User: The target is a glutaredoxin domain-containing protein from Candidatus Bathyarchaeota archaeon.

Target sequence: MKHCASSPSFACGRREGLSVLTIYTTENCSRCQMLKEWLKSKGAEFEEKSLDDSEVMADLIVRNIYILSAPALEVDGKVYEEETLFQSETLNEEFLSKILEEKIRNER

Starting minibinder: SNLKILIEAIFKVLRFYRSNRGKHIEEKDLKRLADFLKEKIKKVSEEFVEEFKERLKQLLKKLIKKNPAYYILYEAVSQ

Predicted starting complex, target first:
Amino acid sequence: MKHCASSPSFACGRREGLSVLTIYTTENCSRCQMLKEWLKSKGAEFEEKSLDDSEVMADLIVRNIYILSAPALEVDGKVYEEETLFQSETLNEEFLSKILEEKIRNER
Amino acid sequence: SNLKILIEAIFKVLRFYRSNRGKHIEEKDLKRLADFLKEKIKKVSEEFVEEFKERLKQLLKKLIKKNPAYYILYEAVSQ
Repeated sequence: MKHCASSPSFACGRREGLSVLTIYTTENCSRCQMLKEWLKSKGAEFEEKSLDDSEVMADLIVRNIYILSAPALEVDGKVYEEETLFQSETLNEEFLSKILEEKIRNER
Repeated sequence: SNLKILIEAIFKVLRFYRSNRGKHIEEKDLKRLADFLKEKIKKVSEEFVEEFKERLKQLLKKLIKKNPAYYILYEAVSQ
């Protein structure tokens, strides 16, 4: 949660110190869409990067990160893959909620 | 360069995995990919070979958990 008490000239509603979430996607990925919509519903801001993009893949490989399938979610340099983000056919909402809460707590 | 060869090899393996996910994989296709990886190992500099192999093995261990057939690639890289 951002607060505006110390900066009246700034727009209210931004979180201070919030680092960016990155979702890794592929074309025609229904699970990717499910994750993006859930993140949006929670007010989370994120970047989207395509695993079909050669520069995106080069960066991941240089970092020794091997994403087998989309979607994957990167939070503070840690990448969570599809099998962690989903329980069978649905989002693992309990896990995702803990990640978002921990990120807010750690940024304090 | 060593890094370019590494990126090419890893990307090739990942695309192979994604293209064959949930399908039966012919042994000849795996052997062809293994030969490709052996060729790339020969092209990296002598001082990078062990790191190159270790990075390939990290990926291949993940693939073997999904489908044991990928062990053919692991054996080829371990030589």

Reply: All structures and mutation effects here are computed predictions, not measurements.

User: What does I7T do in the binder's first helix?

Reply: It is expected to make little difference. Threonine rests against the target's Ala58 and Ile61 just as isoleucine does, and the binder's Leu6 now also reaches Ile61. The parent sequence, meaning the best design so far, stays unchanged.

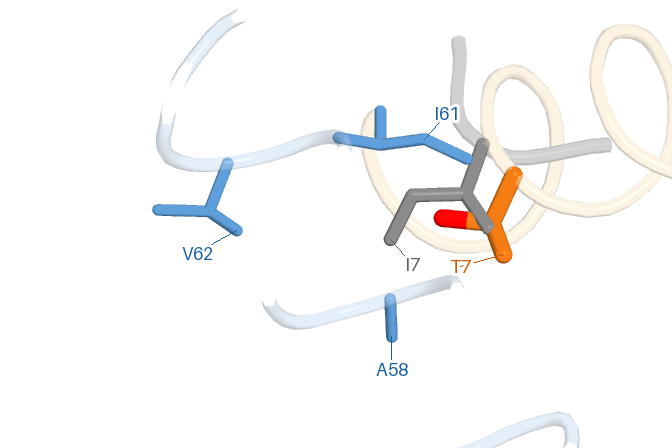
I7T beside target Ala58, Ile61 and Val62, with the old side chain gray, the new one orange and target residues blue. Here and below, any dashes link polar atoms that lie close in one sampled model; the text goes by what most predictions agree on, which may be fewer bonds.

User: And R21F, in the loop after that helix?

Reply: No real change is predicted. Arg21 forms a salt bridge with the target's Glu82, while phenylalanine finds no lasting partner, so that bridge seems dispensable.

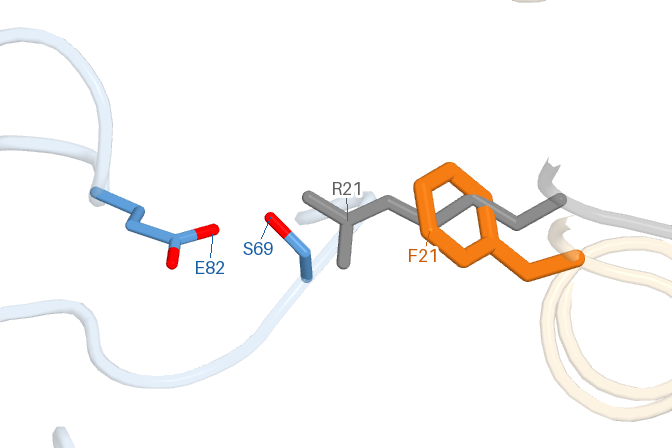
R21F with target Ser69 and Glu82.

User: What about L63K in the third helix?

Reply: This mutation is expected to hurt badly. Both side chains lie against the target's Leu68, and the binder's Arg15 even gains a hydrogen bond to the backbone of target Asp52. The likely cost is placing a charge beside a hydrophobic residue, where leucine is a natural fit.

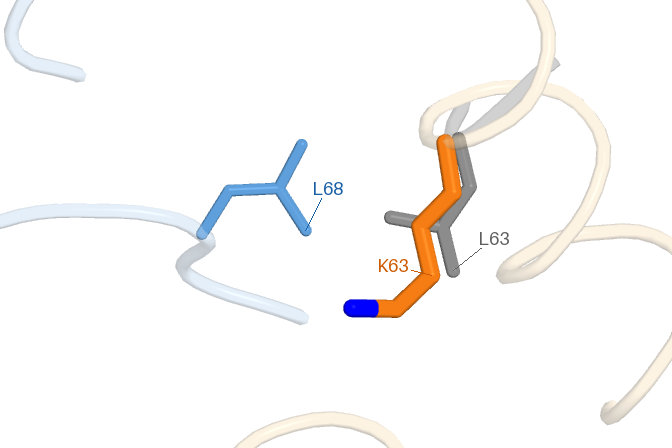
L63K next to target Leu68.

User: How does R18L fare in the first helix?

Reply: It is expected to hurt. Arg18 leans on the target's Leu51 and hydrogen-bonds to the backbone of Ile67 and Leu68, whereas leucine only grazes Leu68. The binder's Leu3 and Lys62 also lose contacts with target Val62 and Tyr66, respectively, and new ones from its Leu14 and Arg15 apparently do not compensate.

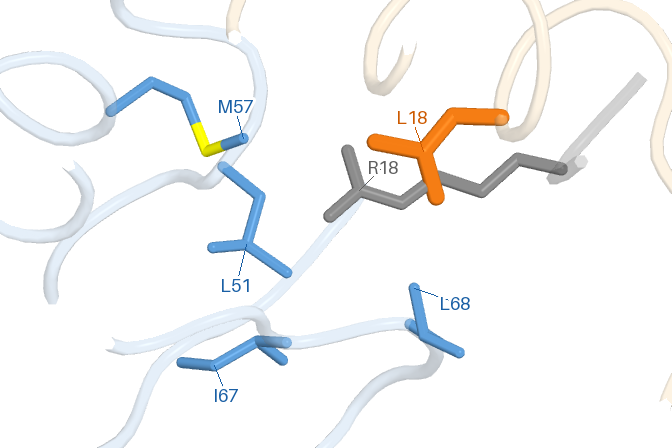
R18L among target Leu51, Met57, Ile67 and Leu68.

User: What happens next door with Y17W?

Reply: The effect should be neutral. Tryptophan keeps tyrosine's contact with the target's Leu68 and adds a hydrogen bond to its backbone, but the binder's Arg18 loses its own bond there. The exchange may simply cancel out.

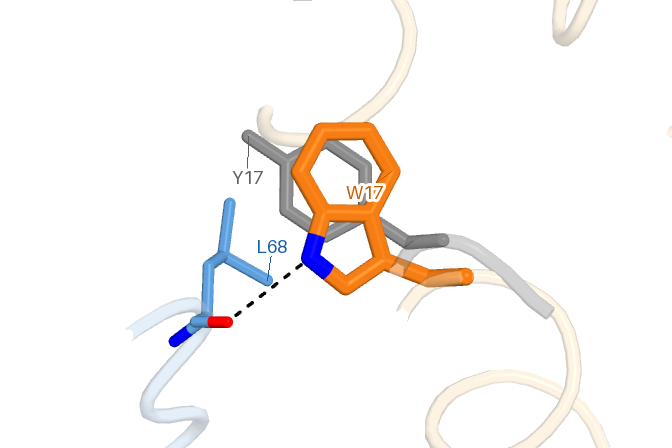
Y17W beside target Leu68.

User: And R18K?

Reply: This mutant is predicted to match the parent sequence. Lysine gives up arginine's contacts with target Leu51, Ile67 and Leu68 and merely brushes Asp52, while the binder's Arg55 gains a hydrogen bond to the backbone of target Val62. Losing arginine's bonds is therefore unlikely to be the whole reason leucine does poorly here.

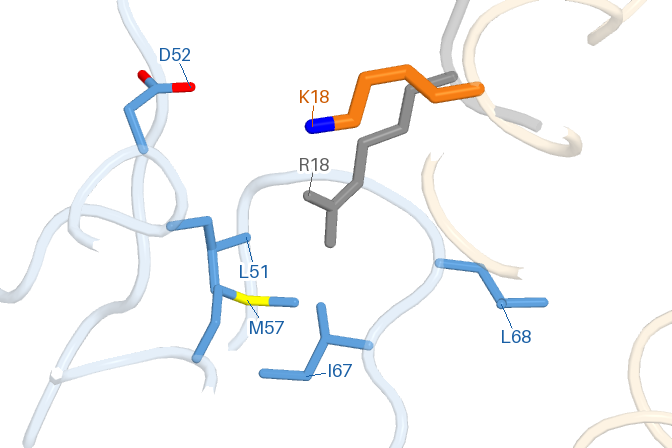
R18K with target Leu51, Asp52, Ile67 and Leu68.

User: What does R55E do in the third helix?

Reply: Expect it to hurt. Arg55 donates a hydrogen bond to the backbone of the target's Ile61, which glutamate cannot do; it bonds to target Tyr66 instead. The link between binder Gln58 and target Asn64 also disappears, although binder Arg15 gains a salt bridge with target Asp52.

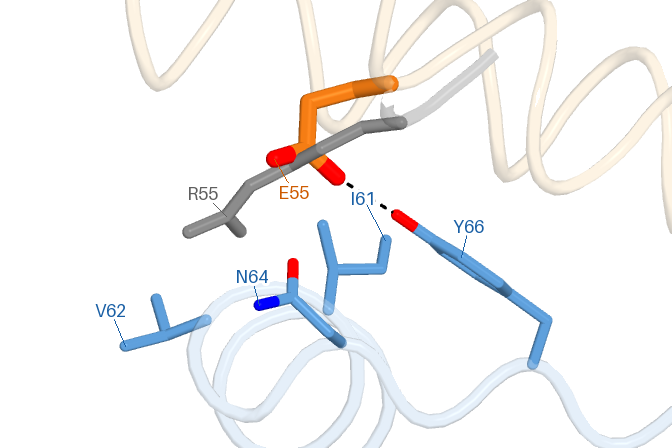
R55E near target Ile61, Val62, Asn64 and Tyr66.

User: How about I10A in the first helix?

Reply: It is expected to help. Isoleucine touches the target's Ile61 and Tyr66, and alanine only Ile61, but contacts appear elsewhere. The binder's Ile7 and Leu14 reach target Val62 and Met57, respectively, and its Arg55 bonds to the Val62 backbone. A smaller side chain may let the helices settle together more closely. I10A joins the parent sequence.

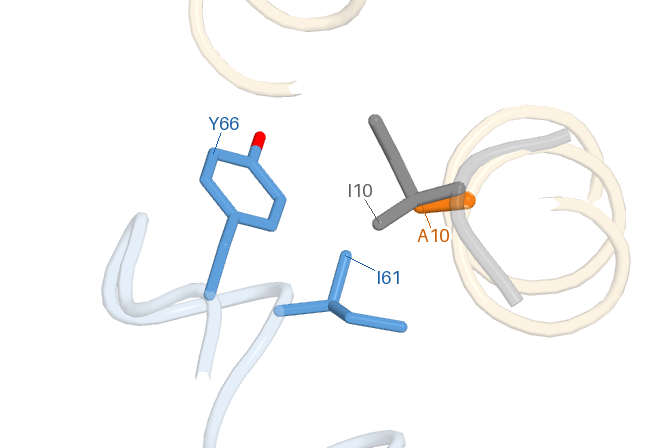
I10A beside target Ile61 and Tyr66.

User: On that background, what does R18E do?

Reply: Little change is expected. In this parent sequence, Arg18 bonds to the target backbone at Leu51, Ile67 and Leu68 and lies against Leu51 and Met57. Glutamate holds no steady contact. A salt bridge forms between binder Lys66 and target Glu83 as the one between binder Arg21 and target Glu82 goes. The contacts do not explain why so much loss is tolerated.

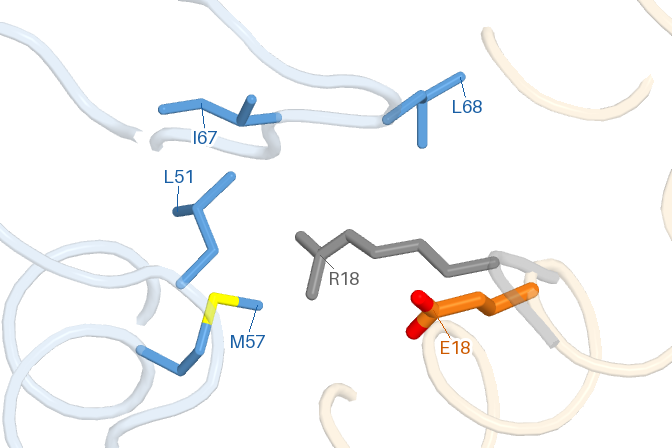
R18E among target Leu51, Met57, Ile67 and Leu68.

User: And R18F?

Reply: That one is expected to hurt severely. Phenylalanine touches the target's Thr26, Leu51, Leu68 and Ser69 but makes none of arginine's hydrogen bonds. A rigid, nonpolar ring may crowd this site or cover backbone groups that need water or a polar partner.

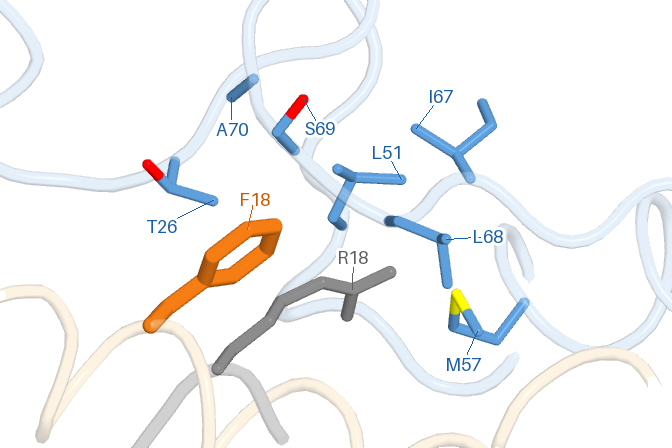
R18F with target Thr26, Leu51, Leu68 and Ser69.

User: What about Y17F?

Reply: It should leave things much as they are. Either ring sits against the target's Leu68, which suggests that the packing does not need tyrosine's hydroxyl.

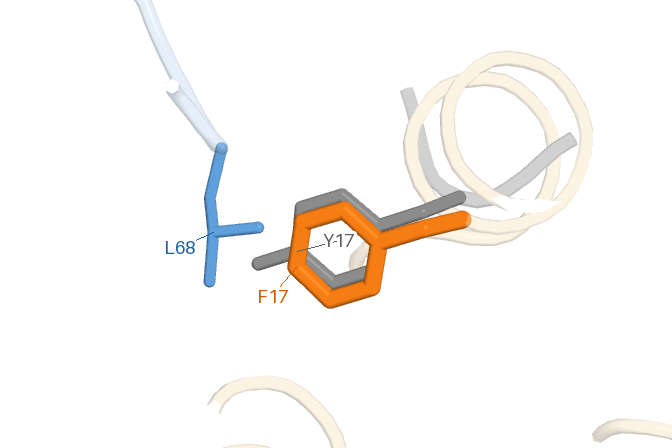
Y17F next to target Leu68.

User: How does R55T turn out?

Reply: Threonine is expected to hurt. It rests on the target's Tyr66, but the position's hydrogen bonds to Tyr66 and the Val62 backbone are gone. Binder Ile7 and Gln58 also let go of target Val62 and Asn64, despite gains at binder Phe11, Leu14 and Lys66. Threonine may be too short to fill arginine's place.

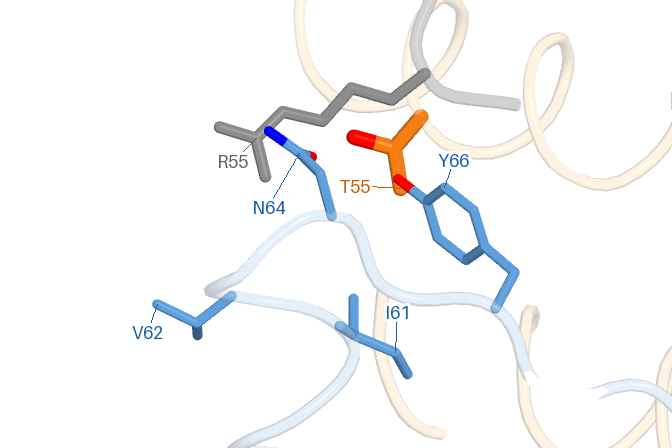
R55T near target Ile61, Val62, Asn64 and Tyr66.

User: And R55F?

Reply: This mutant is predicted to be on a par with the parent sequence. It loses the same hydrogen bonds as the threonine mutant, but its ring lies against both Ile61 and Tyr66 of the target. Broad hydrophobic contact may substitute for arginine in a way that threonine and glutamate cannot. Arg55 stays.

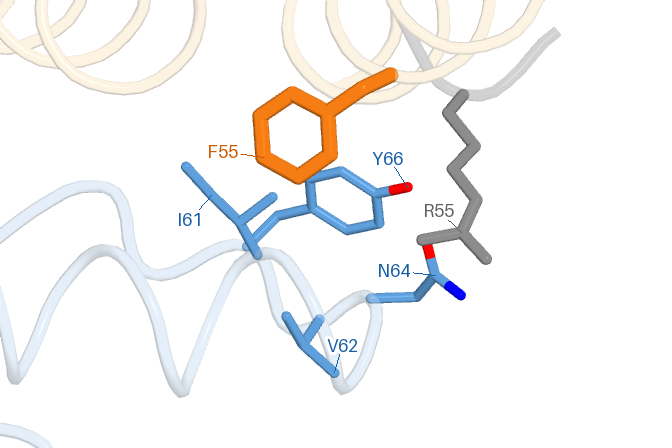
R55F with target Ile61, Val62, Asn64 and Tyr66.

User: What does R18L do now that the binder carries Ala10?

Reply: Again it is expected to hurt. Arginine's backbone bonds give way to a glancing touch on the target's Leu68, and binder Arg21 loses its bridge to target Glu82. Since lysine and glutamate are tolerated while leucine and phenylalanine are not, polarity seems to matter more here than the sign of the charge.

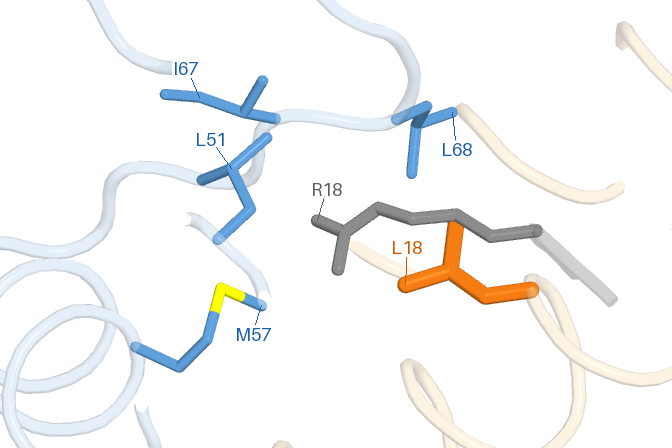
R18L beside target Leu51, Met57, Ile67 and Leu68.

User: What about F11I in the first helix?

Reply: This mutation is expected to help. Isoleucine keeps phenylalanine's contacts with the target's Ser54 and Met57 and adds Ile61. The binder's Arg15 also comes to rest on Met57 and bonds to the backbone of target Asp52. A compact, branched side chain probably fits this helix face better than a broad ring. F11I is carried forward with I10A.

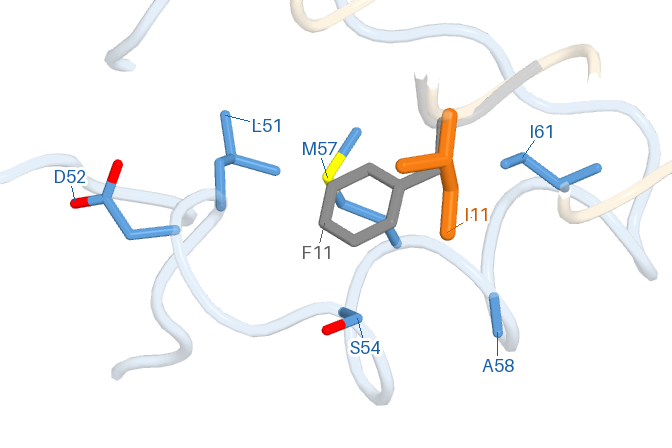
F11I among target Asp52, Ser54, Met57 and Ile61.

User: And R15F, one turn along?

Reply: No appreciable effect is expected. Phenylalanine retains the contact with target Met57 but loses the bond to the Asp52 backbone. The binder's Arg18 picks up a salt bridge with Asp52, perhaps offsetting that, while its Ile11 leaves target Ser54.

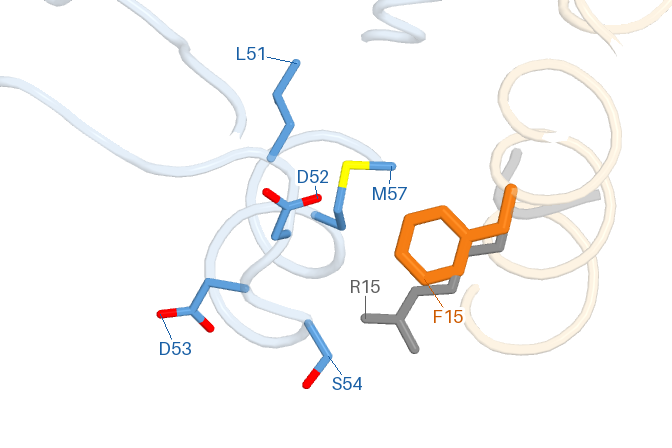
R15F near target Asp52, Ser54 and Met57.

User: What does K62R do in the third helix?

Reply: It is expected neither to help nor to hurt. Arginine reproduces lysine's hold on the target: a hydrogen bond to the Tyr66 backbone, packing against Leu68 and a salt bridge with Glu81. Nearby packing shifts, but either long, positive side chain appears to serve.

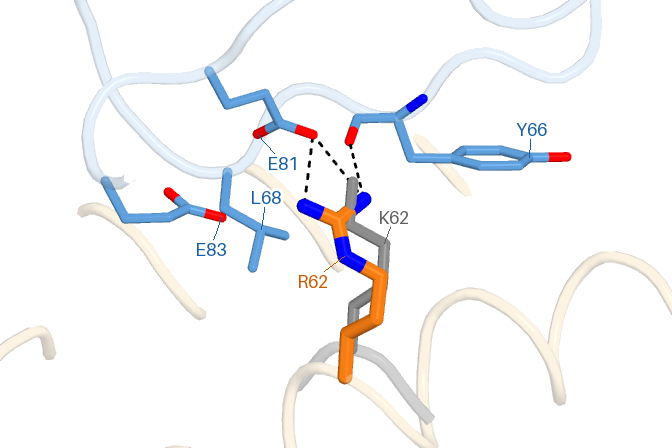
K62R with target Tyr66, Leu68 and Glu81.

User: Which design is best overall?

Reply: I10A+F11I, which is predicted to be far better than the starting binder and has a confidently modelled interface.

Its sequence is: SNLKILIEAAIKVLRFYRSNRGKHIEEKDLKRLADFLKEKIKKVSEEFVEEFKERLKQLLKKLIKKNPAYYILYEAVSQ

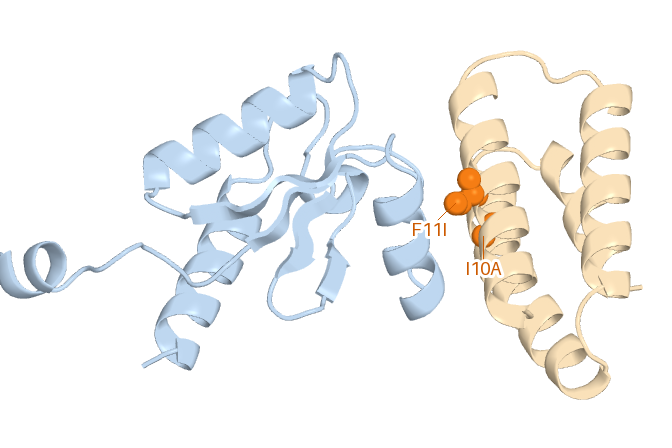
The whole final complex, with the target pale blue, the binder pale orange and the I10A+F11I side chains as orange spheres.

User: So what does this target want from a binder?

Reply: The predictions favor compact side chains facing the target helix from Ser54 to Val62: alanine at binder position 10, isoleucine at 11, and isoleucine or threonine at 7. Around the target's Tyr66 and Leu68, the favored design has hydrophobic cover from binder Leu59, Leu63 and an aromatic ring at 17, with lysine or arginine at 62 reaching target Glu81.

Binder position 18 does best with a charged side chain, and 55 with a large one, either arginine for backbone hydrogen bonds or phenylalanine for packing. Positions 15 and 21 both tolerate phenylalanine. The choices to avoid are leucine at 18, glutamate or threonine at 55 and, above all, phenylalanine at 18 or lysine at 63.